Engineer: This site on the GST N-terminal domain-containing protein from Marasmius oreades mixes oily side chains with lysines and arginines. How does a nanobody cover the first kind while accommodating the second?

The target sequence is: MITVYDLGPSKLPEHLGGSPYTRKVIFSLNYKKLPFKVSFLTFSEIERTAKSIGAPPTTTHPDGSPKYTVPFIQDSSTGKSISDSLLIAEYLDKAYPTTPKLVPEGTRVLQAVFADAVTAKVRYALTSAFIPKFLEWFSPEFLAEIEKRMGPPKLLSQEETKEVWAKGKKSFDELLSAYESAGVGKFVVGGDKPVFADLALAAMLSGVKIMFGDESEEWKDVSGWIGGRAGKVVEETLKYERV

The starting nanobody is: QVQLQESGGGLVQPGGSLRLSCAASGFTDDNYDDYWVRQAPEKGLEWVSTIDGKTDRTYYKDSVKGRFTVSRDNAKNTLYLQMNSLKPEDAAQYYCAKLEGPLISPWTGRGGVDYRGQGTQVTVSS

Here is the predicted structure of the unmutated complex.
């Protein structure tokens, strides 16, 4: 049994993941049709839980001490605990070799760079527009811990929100030239099946569809980004259901 | 590569003042919000103040409003916390921190503040 550790709890579907970082792992497991469960953590629980199950740190604090982040998994069938979504995808390819491969030979560096670029675009352009949905979807206990550690939520005006969405569109449309020679629906490494990098793109964008709704103006806008590729990759990825 | 270094702590009498500084290096953009947080013995981290990376709006914990002032000097890449009318309950290890994007953002999945320094001790003697 694979346990996925995510920030929460939230009202978001566990099999789709609440955090886009964790959603990369959830989409990987769903794509491979591997059963799993989700365990929610608050910020204060991340380090002690990771240490207790042997999940490694993913980076360091500025003082050099180890820093622990979600996602991490525990696979009770192998006794392994793995941190970082790309490392988890590689682990799953090795541990479950009959499942579809997420990180084909020779593609790791390219996939890591693409996924990091997508993550940076979300961080710098979109996260502030999600605040009203975070307040709606996450538990009062989780929100209270965040407020104690990081202060009250910063709500945007309607005009500021429009600017955030416009900046997001511009930022994601910068990817269009990298896709210019490929048709709509082509995957990052050129095949007819997604790889980790495609799931990472879908993980970062699917929150709009999940949290705002299929018929929302926000999702209608985002689905047209990258010349329509944003909508296509999310729809193709959300076909995969929990096993 | 990235570093945050706090200074300016010390021993002060109740009602006194201190000015904390936080020198930042290795950051390549200004999309981070700047935070002051503190930790008293046997307590968790507690938010004190934020300055928004995009708007320069300032935010304060209610118990420090009117006494503390956060400011930023982008030319020196330095964050300041002017602390006036200090009280014994303000005694703590003070950290500056940077966090990407808005305050409430579990969306990033990182947990905790993204970057912080080693801290500087503020002691208020009675």
């Amino acid at each position: 049994m694979i346990t996925v550790y995510d920030l929460g709890p939230s009202k978001l579907p566990e099999h789709l993941g609440g955090s886009p970082y964790t959603r990369k792992v959830i989409f990987s497991l769903n794509y491979k049709k591997l059963p799993f469960k989700v365990s929610f953590l608050t910020f204060s629980e991340i380090e002690r839980t990771a240490k207790s199950i042997g999940a490694p740190p993913t980076t360091t604090h500025p003082d050099g001490s180890p820093k622990y982040t979600v996602p991490f998994i525990q696979d009770s069938s192998t006794g392994k605990s793995i941190s970082d979504s790309l490392l988890i995808a590689e682990y799953l390819d090795k541990a479950y070799p009959t499942t579809p491969k997420l990180v084909p030979e020779g593609t790791r560096v390219l996939q890591a760079v693409f996924a990091d670029a997508v993550t940076a675009k979300v961080r710098y352009a979109l996260t502030s527009a999600f605040i009203p949905k975070f307040l709606e979807w996450f538990s009062p206990e989780f929100l209270a811990e965040i407020e104690k550690r990081m202060g009250p939520p910063k709500l945007l005006s309607q005009e500021e929100t429009k600017e955030v969405w416009a900046k997001g569109k511009k930022s994601f449309d910068e990817l269009l030239s990298a896709y210019e020679s490929a048709g709509v629906g082509k995957f990052v490494v050129g095949g007819d099946k997604p790889v980790f990098a495609d799931l990472a793109l879908a993980a970062m964008l699917s929150g709009v569809k999940i949290m705002f709704g299929d018929e929302s103006e926000e999702w209608k806008d985002v689905s047209g980004w990258i010349g329509g590729r944003a909508g296509k990759v999310v729809e193709e990825t959300l076909k995969y259901e929990r096993v | 590569q990235v570093q945050l270094q706090e200074s300016g702590g010390g021993l002060v009498q109740p009602g006194g003042s201190l000015r904390l500084s936080c020198a930042a290096s290795g950051f390549t953009d200004d999309n981070y919000d700047d935070y002051w947080v503190r930790q008293a013995p046997e307590k968790g981290l507690e938010w004190v103040s934020t300055i928004d990376g995009k708007t320069d709006r300032t935010y304060y914990k209610d118990s420090v409003k009117g006494r503390f002032t956060v400011s930023r000097d982008n030319a020196k890449n330095t964050l300041y916390l002017q602390m006036n009318s200090l009280k014994p309950e303000d005694a703590a290890q003070y950290y500056c921190a940077k966090l990407e994007g808005p305050l409430i953002s579990p969306w990033t999945g990182r947990g905790g503040v993204d970057y912080r320094g080693q801290g500087t001790q503020v002691t208020v003697s009675s």

Analyst: Every structure and binding outcome here is computed, and none is measured. Numbering runs sequentially along each chain, not by an antibody scheme. Each candidate makes substitutions in the incumbent, the best binder so far, and is compared with it.

Engineer: What comes of histidine in place of Arg57 and tyrosine in place of Trp107?

Analyst: The candidate ranks worse. Arg57, in CDR2, has no stable partner, while Trp107, in CDR3, lies against the target's Pro20, Thr127, Phe130, Phe134 and Met211. Shrinking that ring may be costly, but the new complex is too uncertain to show why.

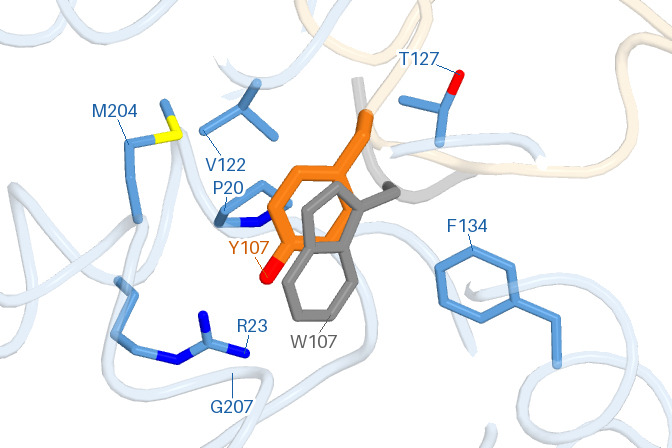
Tyrosine (orange) in place of Trp107 (gray), with target residues including Pro20, Thr127 and Phe134 in blue. The close-ups each come from a single predicted structure, whose polar contacts are dashed; the discussion ignores those that don't recur across predictions.

Engineer: And tyrosine in place of Trp107 with tyrosine in place of Gly112?

Analyst: Predicted binding is about the same, so the start remains the incumbent. Tyr107 keeps several nonpolar contacts and hydrogen-bonds to the target's Arg23, while Tyr112 reaches the target's Phe43, Arg149 and Met150. The binder's Thr108 leaves target Tyr21, so gains and losses may cancel.

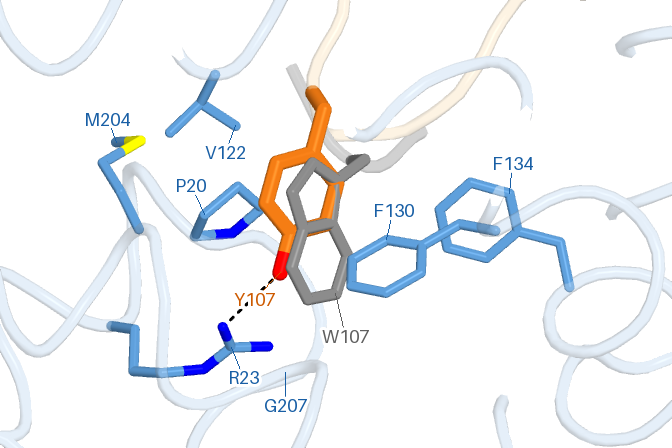
Tyrosine in place of Trp107, with the target's Pro20, Arg23, Phe130 and Phe134.

Engineer: What about tryptophan in place of Pro102 and valine in place of Pro106, both in CDR3?

Analyst: Predicted affinity rises sharply, making this the incumbent. Pro102 only grazes the target, whereas Trp102 covers its Ile131, Phe134, Ile146, Met150, Pro152 and Pro153 and hydrogen-bonds to its Gly151 backbone. Val106 keeps proline's partners and adds the target's Phe43, Ile146 and Met150. Burying this oily surface probably helps, though the pose also shifts and neither substitution is isolated.

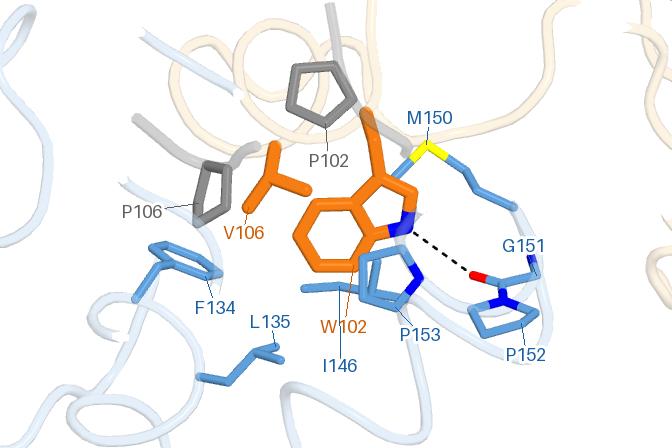
Tryptophan in place of Pro102 and valine in place of Pro106, with the target's Phe134, Ile146, Met150 and Pro152.

Engineer: How does serine in place of Arg110 fare?

Analyst: The ranking hardly moves, and arginine stays. This CDR3 arginine rests on the target's Lys67 and Thr69, while serine makes only glancing contact, suggesting that the long side chain contributes little overall.

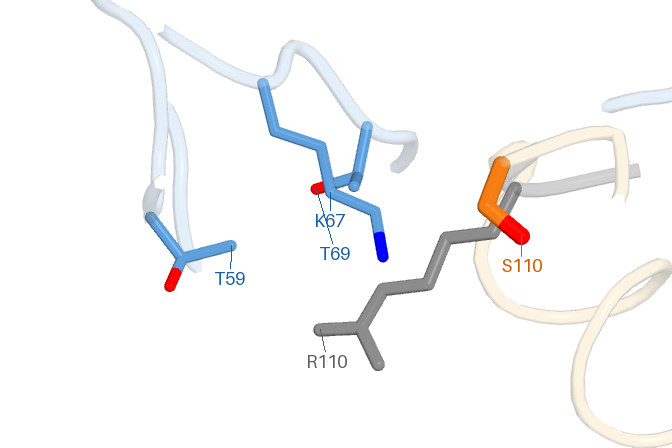
Serine in place of Arg110, with the target's Thr59, Lys67 and Thr69.

Engineer: Suppose we have valine in place of Trp102 and leucine in place of Arg110?

Analyst: Predicted binding is far weaker. Of tryptophan's target partners, Val102 retains only Met150, and its side chain cannot hydrogen-bond. Leu110 merely brushes the target. Since losing Arg110 is tolerated with serine, the missing indole ring is the likelier cause.

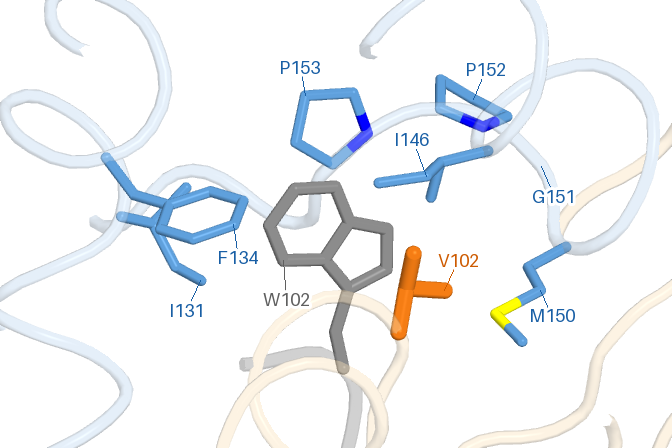
Valine in place of Trp102, with the target's Phe134, Ile146, Met150 and Pro152.

Engineer: What of glutamine in place of Glu100 and phenylalanine in place of Val113?

Analyst: This CDR3 pair is predicted to boost binding, and both carry forward. The contacts do not explain it: Gln100 gives up a salt bridge to the target's Arg123, Phe113 skims the surface much as valine does, and some packing elsewhere disappears.

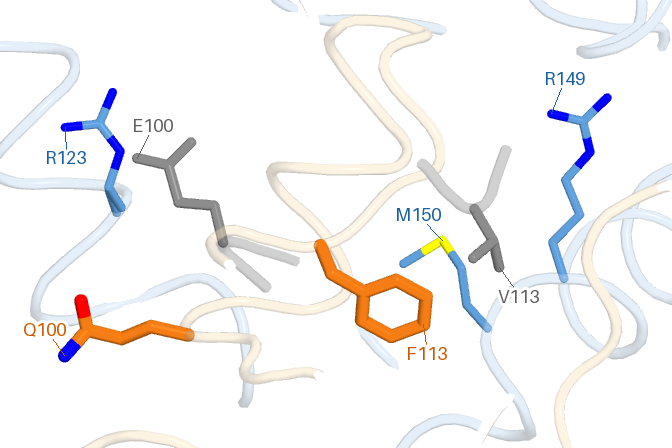
Glutamine in place of Glu100 and phenylalanine in place of Val113, with the target's Arg123, Arg149 and Met150.

Engineer: And methionine in place of Val106 with phenylalanine in place of Gly111?

Analyst: Predicted affinity falls steeply. Both new side chains meet the target's Phe43 and Ile146, but position 106 loses target Phe134 and Met150, and the binder's Trp102 also loses Met150. The extra bulk may crowd CDR3 off that patch.

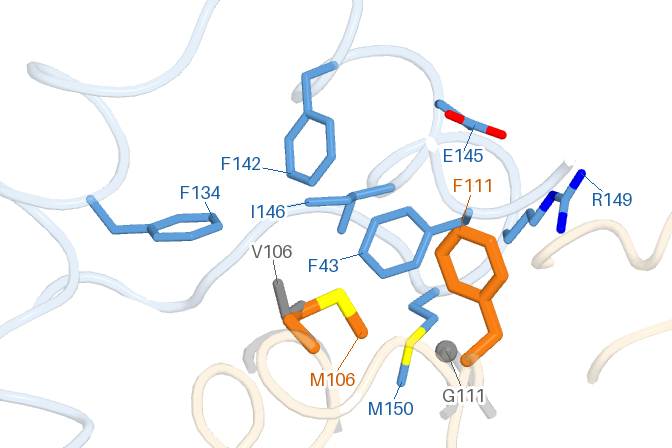
Methionine in place of Val106 and phenylalanine in place of Gly111, with the target's Phe43, Phe134, Ile146 and Met150.

Engineer: In CDR1, what does leucine in place of Tyr35 do?

Analyst: It is predicted to diminish binding. Either residue scarcely reaches the target's Met150, and the candidate even gains contacts elsewhere, so the interface offers no clear reason.

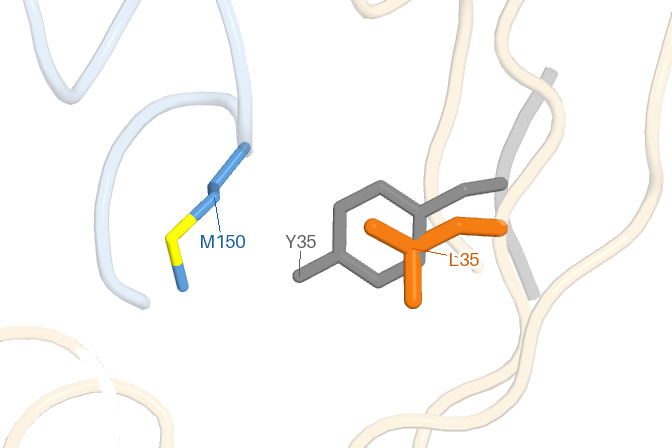
Leucine in place of Tyr35, with the target's Met150.

Engineer: How about glycine in place of Leu99 and arginine in place of Thr108?

Analyst: That candidate is predicted to bind worse. Gly99 loses a faint contact with the target's Met150. Arg108 still lies against target Tyr21 but lacks threonine's backbone hydrogen bond to target Val70, and the salt bridge from binder Asp33 to target Lys154 goes too. Either substitution could unsettle CDR3.

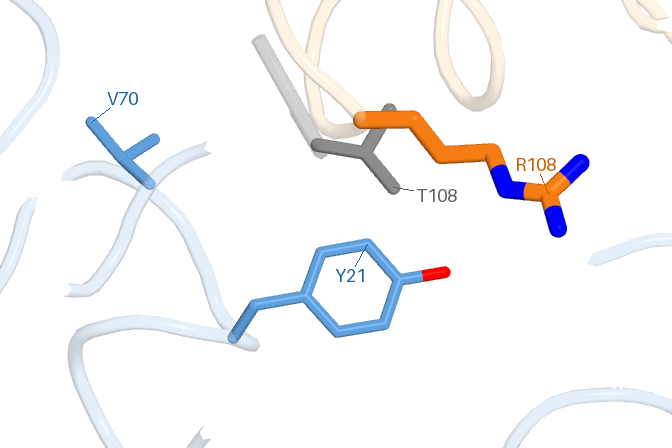
Arginine in place of Thr108, with the target's Tyr21 and Val70.

Engineer: What does serine in place of Arg110 do on the present incumbent?

Analyst: Here it ranks better and is kept. Serine stays against the target's Lys67, though without arginine's backbone hydrogen bond, and the binder's framework Arg116 gains a salt bridge to target Asp63. Less positive charge beside a lysine may help, but the earlier neutral result suggests any benefit depends on the surrounding loop.

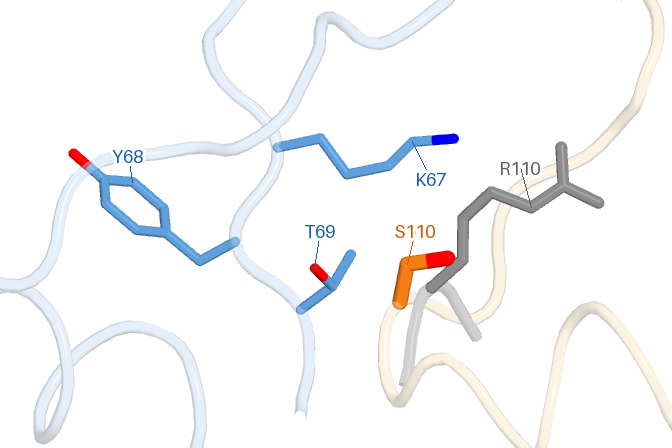
Serine in place of Arg110, with the target's Lys67, Tyr68 and Thr69.

Engineer: And phenylalanine in place of Thr108 with serine in place of Gly111?

Analyst: Predicted binding is weaker. Phe108 preserves threonine's contacts with the target's Tyr21, Thr69 and Val70, and Ser111 settles against target Arg149, which glycine only approaches. Those contacts leave the decline unexplained.

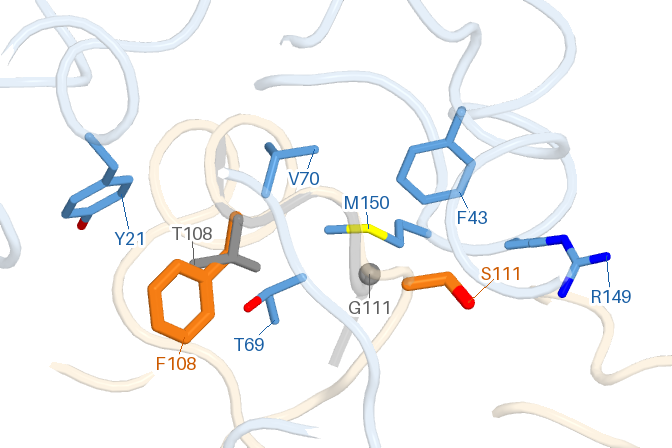
Phenylalanine in place of Thr108 and serine in place of Gly111, with the target's Tyr21, Thr69, Val70 and Arg149.

Engineer: What follows from serine in place of Asp52 and lysine in place of Leu103?

Analyst: The candidate ranks far worse. In CDR2, Ser52 forfeits the salt bridge to the target's Lys154. In CDR3, Lys103 finds no lasting partner, whereas leucine sits on the target's Thr127 and Phe134. Removing a charge pair and putting a charge by an oily patch could each contribute.

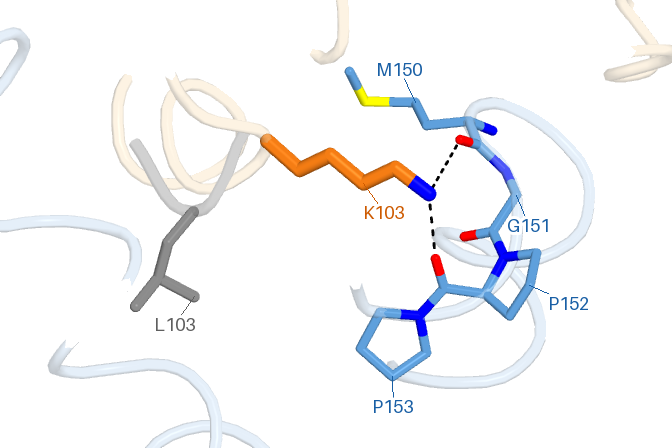
Lysine in place of Leu103, with the old binder overlaid on the new pose and the target's Met150 through Pro153 drawn.

Engineer: How does serine in place of Arg57 fare with aspartate in place of Ser110?

Analyst: Predicted affinity falls, although Asp110 adds a salt bridge to the target's Lys67 and a backbone hydrogen bond to its Arg149. Ser57 loses arginine's slight contact with target Leu155 and Glu160. Stripping water from aspartate may cost more than it returns, or Arg57 may matter more than it appears to.

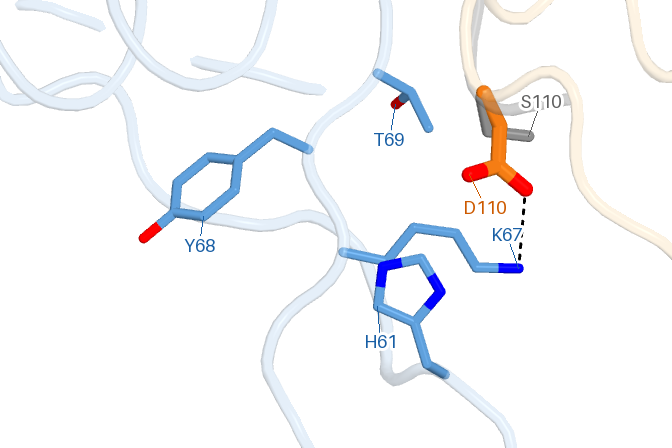
Aspartate in place of Ser110, with the target's His61, Lys67, Tyr68 and Thr69.

Engineer: What about proline in place of Trp102 and leucine in place of Ile104?

Analyst: It is predicted to bind much worse. Pro102 trades tryptophan's broad packing and hydrogen bond for a marginal touch on the target's Met150. Leu104 keeps target Arg123 and Thr127 but loses Tyr21. Losing tryptophan probably dominates, consistent with the valine candidate.

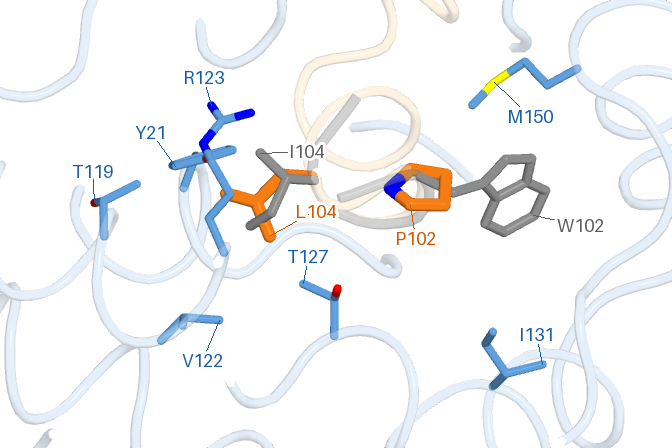
Proline in place of Trp102 and leucine in place of Ile104, with the target's Tyr21, Arg123, Thr127 and Met150.

Engineer: Which design leads overall?

Analyst: The incumbent carrying Gln100, Trp102, Val106, Ser110 and Phe113 ranks far better than the start, with a confidently predicted interface.

Its sequence is: QVQLQESGGGLVQPGGSLRLSCAASGFTDDNYDDYWVRQAPEKGLEWVSTIDGKTDRTYYKDSVKGRFTVSRDNAKNTLYLQMNSLKPEDAAQYYCAKLQGWLISVWTGSGGFDYRGQGTQVTVSS

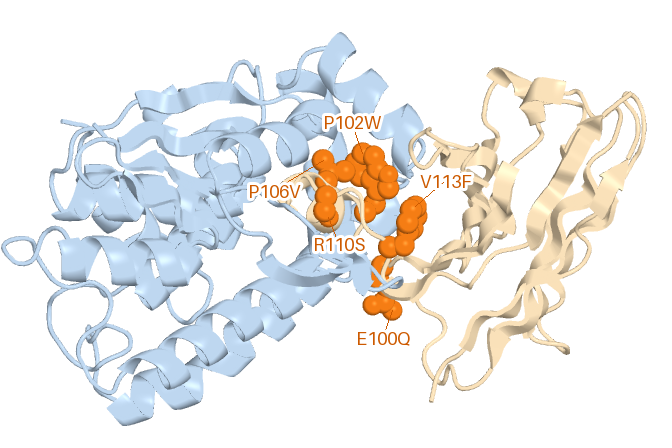
The whole final complex, with the target pale blue, the binder pale orange and side chains that differ from the start as orange spheres.

Engineer: So what does this target want from a binder?

Analyst: The predictions favor a largely hydrophobic CDR3: a broad, hydrogen-bonding tryptophan at 102 and a compact valine at 106, both against the target's Phe134, Ile146 and Met150. The binder's Leu103, Ile104 and Trp107 extend the packing around target Thr127, while its Thr108 pairs backbones with target Val70. Acidic binder residues meet the positive charges, Asp33 and Asp52 at target Lys154 and Asp114 at target Arg123. In this loop, position 110 is best served by a small, neutral serine.

They also favor keeping the binder's Tyr35, and disfavor shrinking 102, enlarging 106, 108 or 111, charging 103 or neutralizing 52, although those warnings rest on paired substitutions. An extra salt bridge is no guarantee of stronger predicted binding.